Interviewer: The target is a four helix bundle protein from Gemmatimonas: MQDPANIQAWHRAIELAVRVHRITRSIRRAEAPGLASQLRRAVGSIPTNIAEGVGQPTAADCARFLSYAISSAFEVESHLVLAEKLGLRLPGIGDAIDETRQVRRMTYGLRQHFVRKAADEKAAAKGKEASRPSDLPPPP

The starting binder is this nanobody: QVQLQESGGGLVQAGGSLRLSCVASGRISDDRTDVWFRQAPGKERKFVAAILDDYTTYAESVKGRFTISRDNAKNTVHLQMNSLKPEDTAVYYCHSYVYKTREQYWGKGTQVTVSS

Co-folded model of the target and the binder:
Amino acid sequence: MQDPANIQAWHRAIELAVRVHRITRSIRRAEAPGLASQLRRAVGSIPTNIAEGVGQPTAADCARFLSYAISSAFEVESHLVLAEKLGLRLPGIGDAIDETRQVRRMTYGLRQHFVRKAADEKAAAKGKEASRPSDLPPPP
Amino acid sequence: QVQLQESGGGLVQAGGSLRLSCVASGRISDDRTDVWFRQAPGKERKFVAAILDDYTTYAESVKGRFTISRDNAKNTVHLQMNSLKPEDTAVYYCHSYVYKTREQYWGKGTQVTVSS
């Protein structure tokens, strides 16, 4: 992970968490009880699940943790859209919604890489099993 | 070029505590994310904790036991590690990311070994 794409997705998620954190400083408790803490919890889960996912021993488990990150991104978007519809007048909220969507799409692309890798690993294991009785082609 | 240098690693018994420090050799913008990663032998580098302004986040495996903090006046980042377990044995790396310029800085790591 170690791979630049994984590090970039993770840093984008951290930057989103900071952006959302700053927005929550403008949420008055009386106007939206619990919204700030729910946003902070949900947005913090995105980078945590990305980091956990890319450290998994199997590609299938990588994809599972990235699905959790995507779910957290949907939750963040839902809370931000709700805040907007409640008329809370939070500076930067439109940009935060857009960045949440961008981080989700980037994370989805990363997940699809691991889904395809898991399928390739399964196909390779099946091919080895099928060709085990010594009918392997010679190397090129 | 700015370099990061970790210190405070060592050998400690399970249940013990260590405090890691990361010092930058030059000025880095206060508008940065500071991160601790760790890498156990033969394993991939894993996220431990991050701080940006007063925002902190932790890997689930260390939540409640580790605390990240930053002293902007000393240009230093700390990781307080309590209730250490053998699973925490790793090389710990500090990392800084300046989001306006996208500059990244990495330390060379400090070994933490937790004996049972």

Designer: Every structure and every effect on binding here is a computed prediction, not a measurement.

Interviewer: Numbering sequentially along each chain, the first trial is L52D, in the binder's CDR2 loop. Is this variant expected to bind worse?

Designer: Yes, it is predicted to bind worse. A hydrophobic leucine becomes a charged aspartate, which is costly to bury. But neither the starting design nor this variant has a reliable placement on the target, so I can't say whether burial is the cause. Leu52 stays.

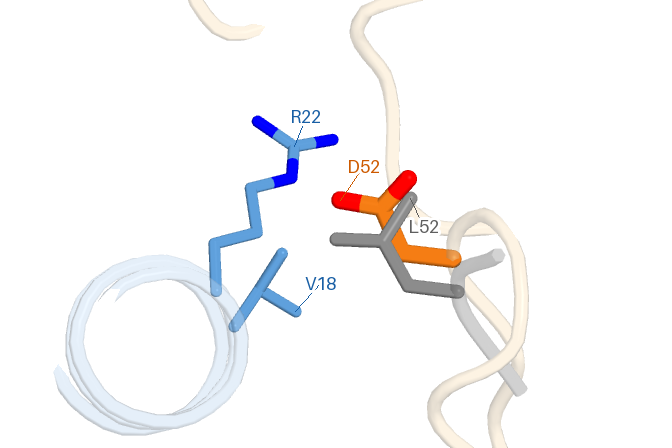
L52D is shown with target Val18 and Arg22, with the old side chain in gray, the new one in orange and target residues in blue. Throughout, dashed lines are the polar contacts of just the one model drawn; the description keeps to bonds found in a majority of the models.

Interviewer: Would D54N/Y97W be likely to compromise the binder's hold?

Designer: Yes, the predicted hold weakens. The pair removes a negative charge from CDR2 and enlarges an aromatic side chain in CDR3. The placement remains uncertain and the two effects can't be separated. The starting sequence remains the working design.

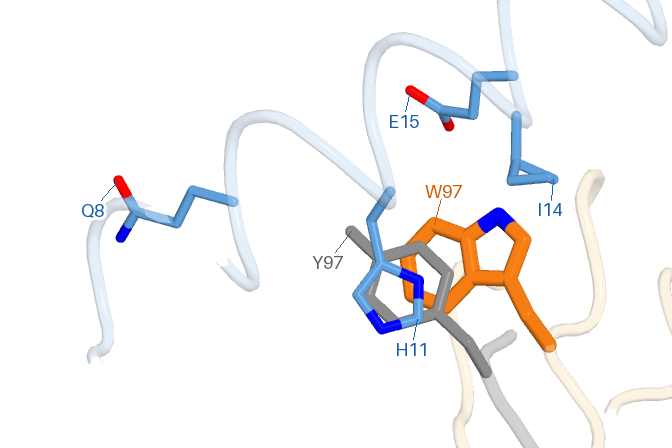
Y97W is shown with target Gln8, His11, Ile14 and Glu15.

Interviewer: What does Y97L do to affinity?

Designer: It reduces predicted affinity. Leucine keeps this CDR3 position hydrophobic but gives up tyrosine's ring and hydroxyl. There are no dependable contacts to explain the loss, and Tyr97 stays.

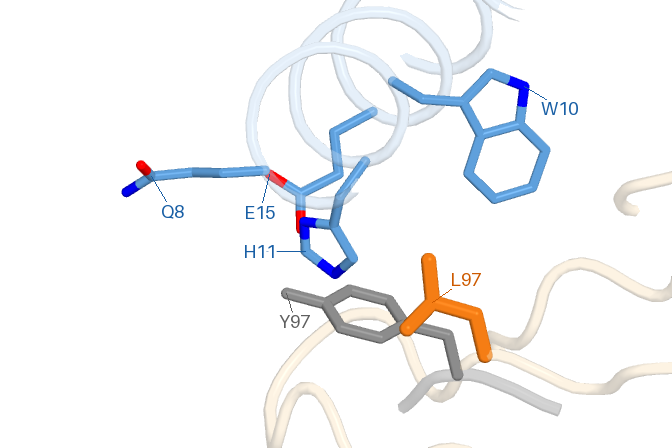
Y97L is shown with target Gln8, Trp10, His11 and Glu15.

Interviewer: Is the D54A variant predicted to bind worse?

Designer: Yes, worse, so it is dropped. Alanine strips the carboxylate from this CDR2 position, but the binder's location is still too uncertain to tell what that group does.

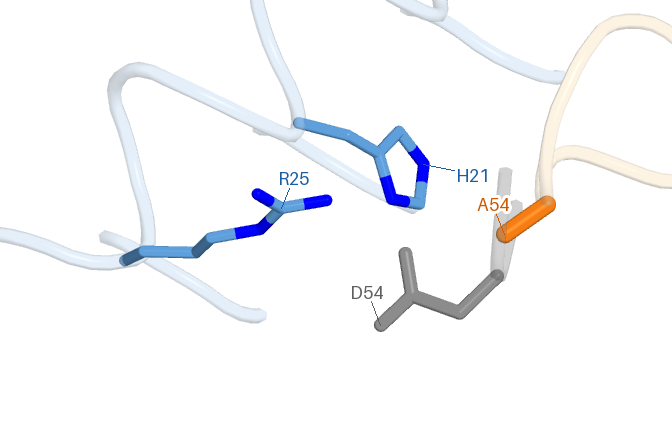
D54A is shown with target His21 and Arg25.

Interviewer: Would D54Y/Y55R loosen the hold?

Designer: Yes, the modelled hold is looser. Together the mutations shift a tyrosine one place along CDR2 and trade a negative charge for a positive one. No clear binding arrangement emerges, and neither mutation is kept.

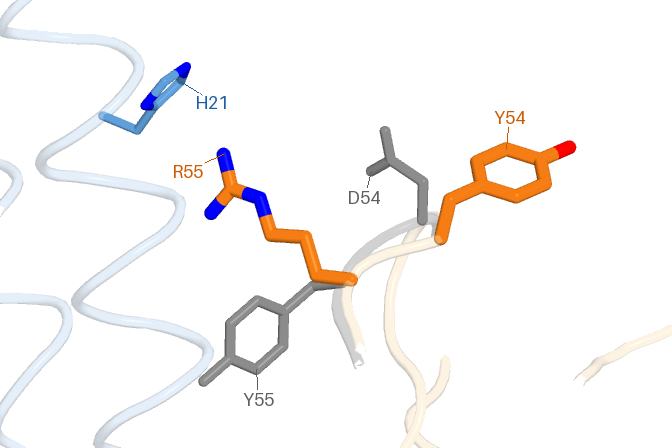
D54Y/Y55R is shown with target His21, with the old binder laid onto the new pose.

Interviewer: How does Q104D affect affinity?

Designer: Computed affinity falls. A neutral amide in CDR3 becomes a shorter acid whose side chain normally can't donate a hydrogen bond. Whether that matters is unclear without a trustworthy pose. Gln104 remains.

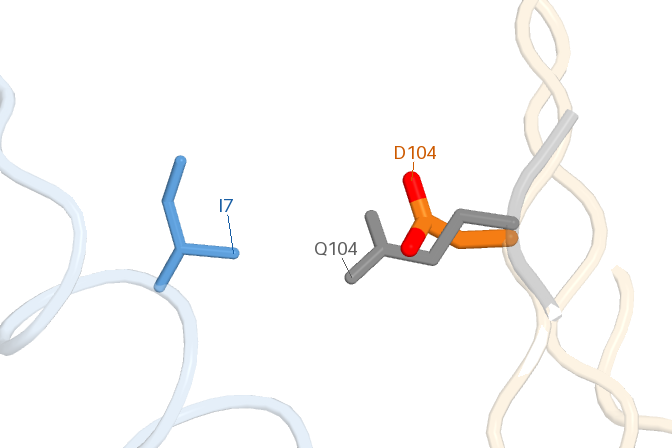
Q104D is shown with target Ile7.

Interviewer: Should we expect T33F/Y55H to bind worse?

Designer: Yes, that is the prediction. CDR1 gains a bulky ring in place of a small threonine, while CDR2 gets a smaller, more polar ring. The interface is unresolved, and I can't blame either mutation alone. Both are discarded.

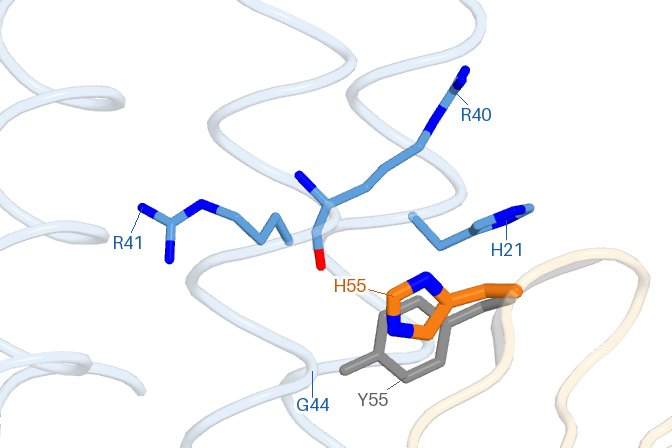
Y55H is shown with target His21, Arg40, Arg41 and Gly44, with the old binder overlaid on the new pose.

Interviewer: Is Y97T likely to weaken the grip?

Designer: Yes, the predicted grip weakens. Threonine keeps a hydroxyl in CDR3 but lacks tyrosine's reach and flat surface. Since leucine also fares worse here, the ring may matter, though these uncertain poses can't confirm it. Tyr97 stays.

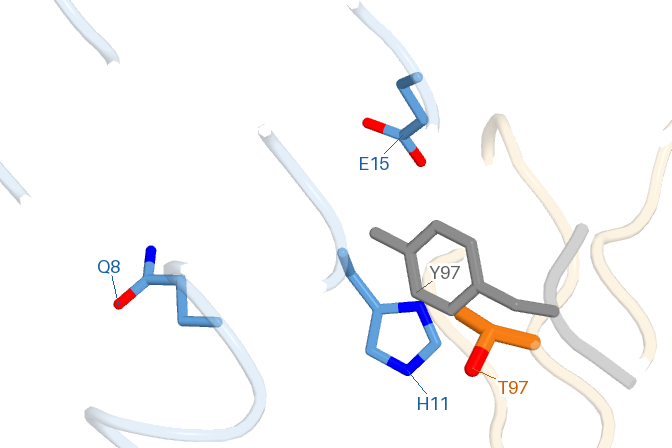
Y97T is shown with target Gln8, His11 and Glu15.

Interviewer: What happens to affinity with V35Q?

Designer: It drops in the prediction. A compact hydrophobic residue in CDR1 becomes longer and polar, with no settled interface to show why that hurts. Val35 is retained.

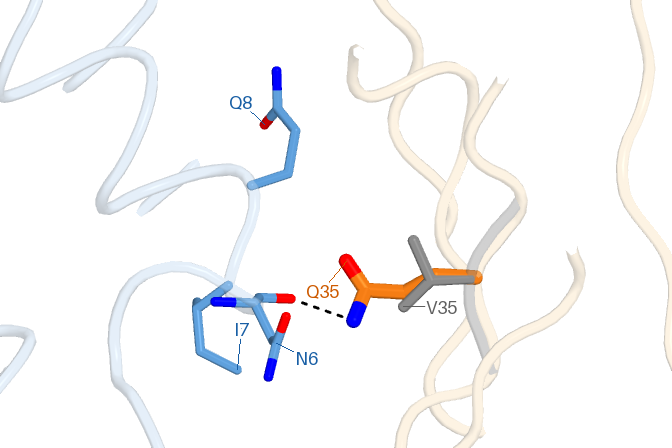
V35Q is shown with target Asn6, Ile7 and Gln8, with the old binder laid onto the new pose.

Interviewer: Is Y55M expected to bind worse?

Designer: Yes, predicted binding is worse. A flexible methionine replaces a rigid ring in CDR2, but again the placement is too doubtful to supply a reason. The working design is still the starting sequence.

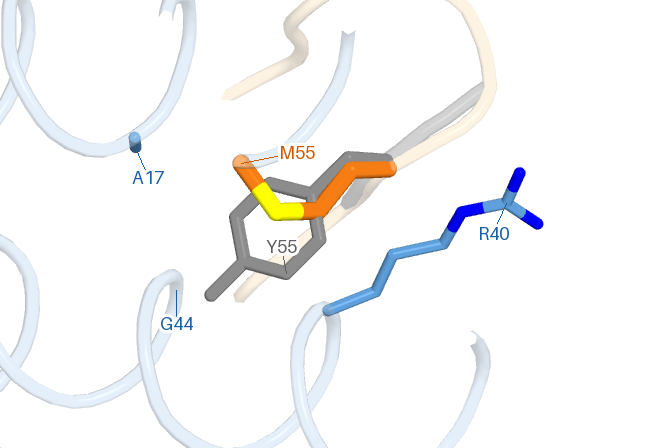
Y55M is shown with target Ala17, Arg40 and Gly44, with the old binder overlaid on the new pose.

Interviewer: Would R102E compromise the hold?

Designer: Unlikely; the hold is predicted to tighten. This reverses a charge in CDR3, and the binder now takes up a credible position, with its Glu102 just grazing target Gln8. So light a contact doesn't explain the gain. One possibility is that the old arginine is unwelcome near a target helix bearing Arg12, Arg19 and Arg22. R102E enters the working design.

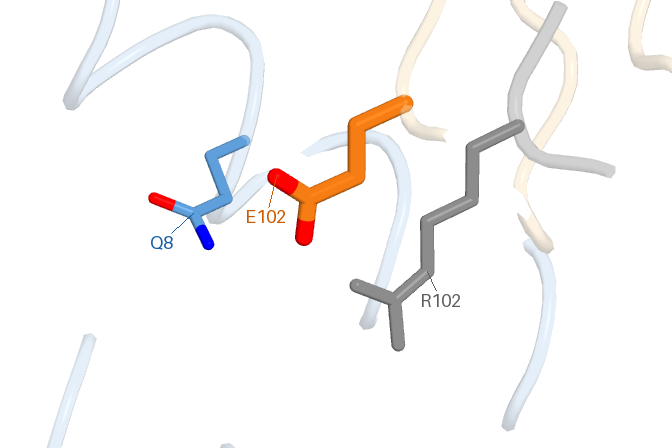
R102E is shown with target Gln8.

Interviewer: On top of that, what does T57M/Y99K do to affinity?

Designer: It raises predicted affinity. In CDR2, Thr57 only brushes target Ile14 and Thr48, whereas Met57 rests against target Trp10, Ile14 and Pro47. A long, flexible, nonpolar side chain plausibly suits that hydrophobic patch spanning two helices. Elsewhere, binder Thr33 and Tyr55 gain contact with target Ile14, and the binder's framework Phe37 meets target Trp10.

In CDR3, Lys99 lies against target Glu15, as the tyrosine does before the change. Its positive charge could suit that acid, but it also sits near the like charge of target Arg19. Neither mutation is tested alone, so the credit belongs to the pair, and both carry forward.

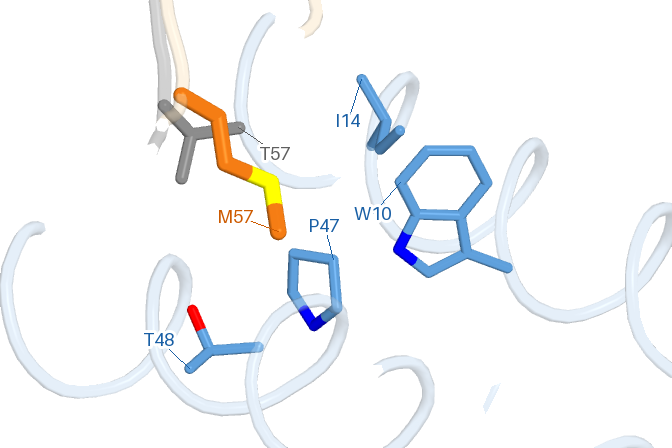
T57M is shown with target Trp10, Ile14, Pro47 and Thr48.

Interviewer: Is the Y97A variant predicted to bind worse than that design?

Designer: Yes, far worse. Binder Tyr97 sits against target His11, and alanine still touches that residue, so the contact partner alone doesn't explain the drop. My inference is that a methyl group can't replace the broad face of a ring. That agrees with the leucine and threonine results, although the earlier pair containing tryptophan offers no support for just any aromatic. Tyr97 stays.

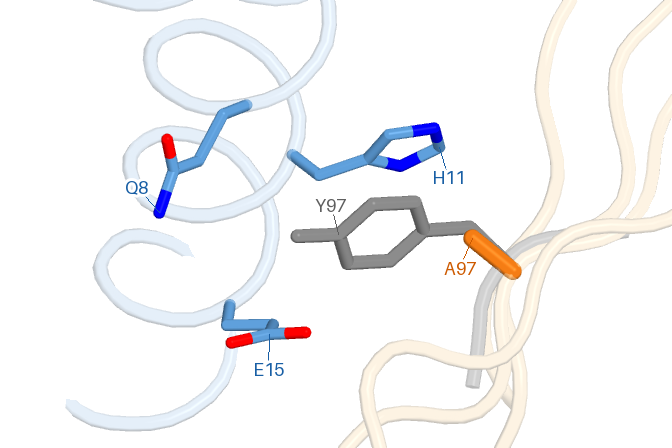
Y97A is shown with target Gln8, His11 and Glu15.

Interviewer: Would V98P be likely to loosen the binder's hold?

Designer: No, the modelled hold tightens. Neither valine nor proline at this CDR3 position makes lasting contact with the target, but contacts appear further along the loop. Binder Glu102 forms a salt bridge with target Arg12, and binder Gln104 settles against target Pro4 and hydrogen-bonds to its backbone. Proline restricts backbone motion, so it may favor a loop shape that presents those side chains well. V98P joins the working design.

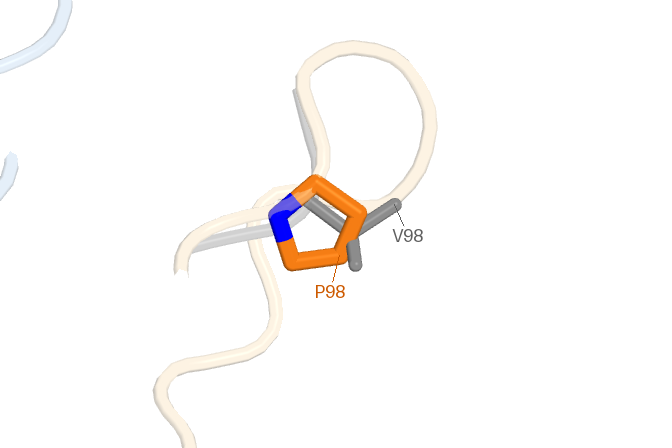
V98P is shown with no target residue close enough to be drawn.

Interviewer: What is the effect of T33L on affinity?

Designer: Predicted affinity falls sharply. In CDR1, Thr33 fits against target His11 and Ile14. Leucine keeps those partners and also reaches target Trp10, but binder Phe37 loses its contact with that tryptophan. The binder's framework Arg45 also loses its backbone-to-backbone hydrogen bond with target Met1 and its contact with target Gln2. The larger side chain may be wedging the framework away, gaining a local contact at the expense of others. Thr33 is retained.

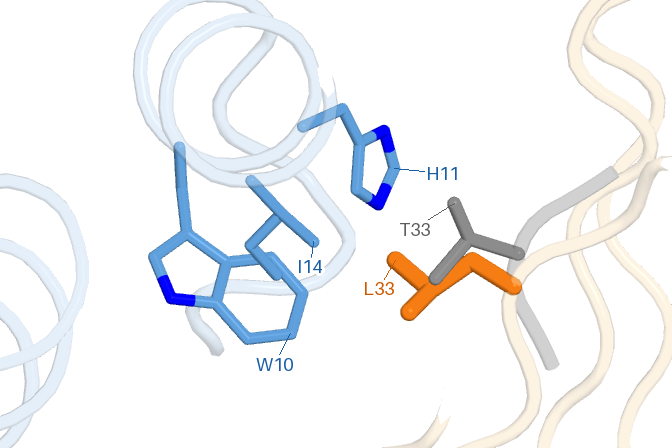
T33L is shown with target Trp10, His11 and Ile14.

Interviewer: Is M57Y/Y97N expected to bind worse?

Designer: Yes, predicted binding is far worse. In the working design, Met57 in CDR2 nestles against target Trp10, Pro47 and Thr48, while Tyr97 in CDR3 lies against target Ile7 and His11. With both replaced, the binder no longer has a reliable placement. A rigid tyrosine may fit poorly where methionine can bend, and asparagine lacks the ring that seems useful at position 97, but either or both could be responsible. Neither is kept.

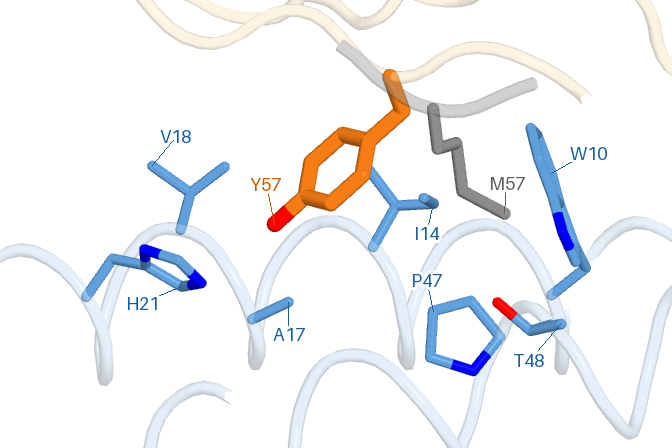
M57Y is shown with target Trp10, Ile14, Ala17, Val18, His21, Pro47 and Thr48.

Interviewer: Which design is best overall?

Designer: The one carrying T57M/V98P/Y99K/R102E. It is predicted to bind far better than the start, and its interface is modelled with confidence. Its sequence is: QVQLQESGGGLVQAGGSLRLSCVASGRISDDRTDVWFRQAPGKERKFVAAILDDYTMYAESVKGRFTISRDNAKNTVHLQMNSLKPEDTAVYYCHSYPKKTEEQYWGKGTQVTVSS

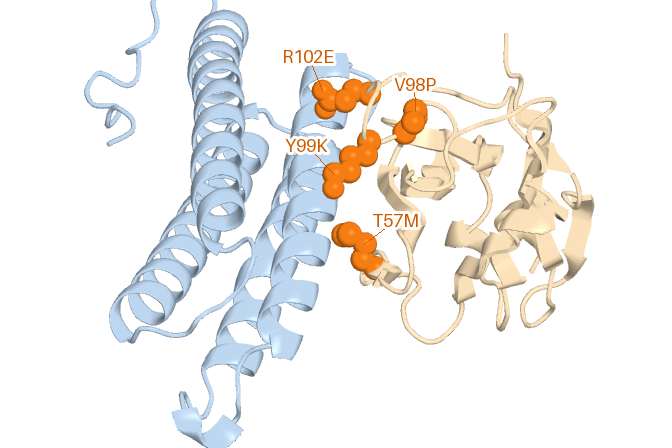
The whole final complex is shown with the target in pale blue, the binder in pale orange and the side chains that differ from the start as orange spheres.

Interviewer: So what does this target want from a binder?

Designer: The predictions favor hydrophobic and aromatic cover along the target helix that carries Ile7, Trp10, His11, Ile14 and Val18. Binder Val35, Phe37, Phe47 and the flexible Met57 gather around target Trp10. Binder Leu52 and Tyr55 cover target Ile14 and Val18, while binder Tyr97 and Trp106 meet target Ile7. Target His11 lies against binder Tyr97 and the small Thr33, and hydrogen-bonds with binder His95.

Around that core, they favor acids facing the target's arginines, with binder Asp53 paired to target Arg22 and binder Glu102 to target Arg12. Near the start of the target chain, the binder's Gln104 and the backbone of its Arg45 supply hydrogen bonds. Proline at binder position 98 appears to help indirectly, while Met57 and Lys99 are supported only as a pair.

As for what to avoid in the binder, the clearest warnings are against trimming away the Tyr97 ring and adding bulk at position 33. Arginine at 102 is also disfavored relative to glutamate. More tentatively, since those poses are uncertain, the predictions favor keeping positions 35 and 52 nonpolar and leaving Asp54, Tyr55 and Gln104 as they are.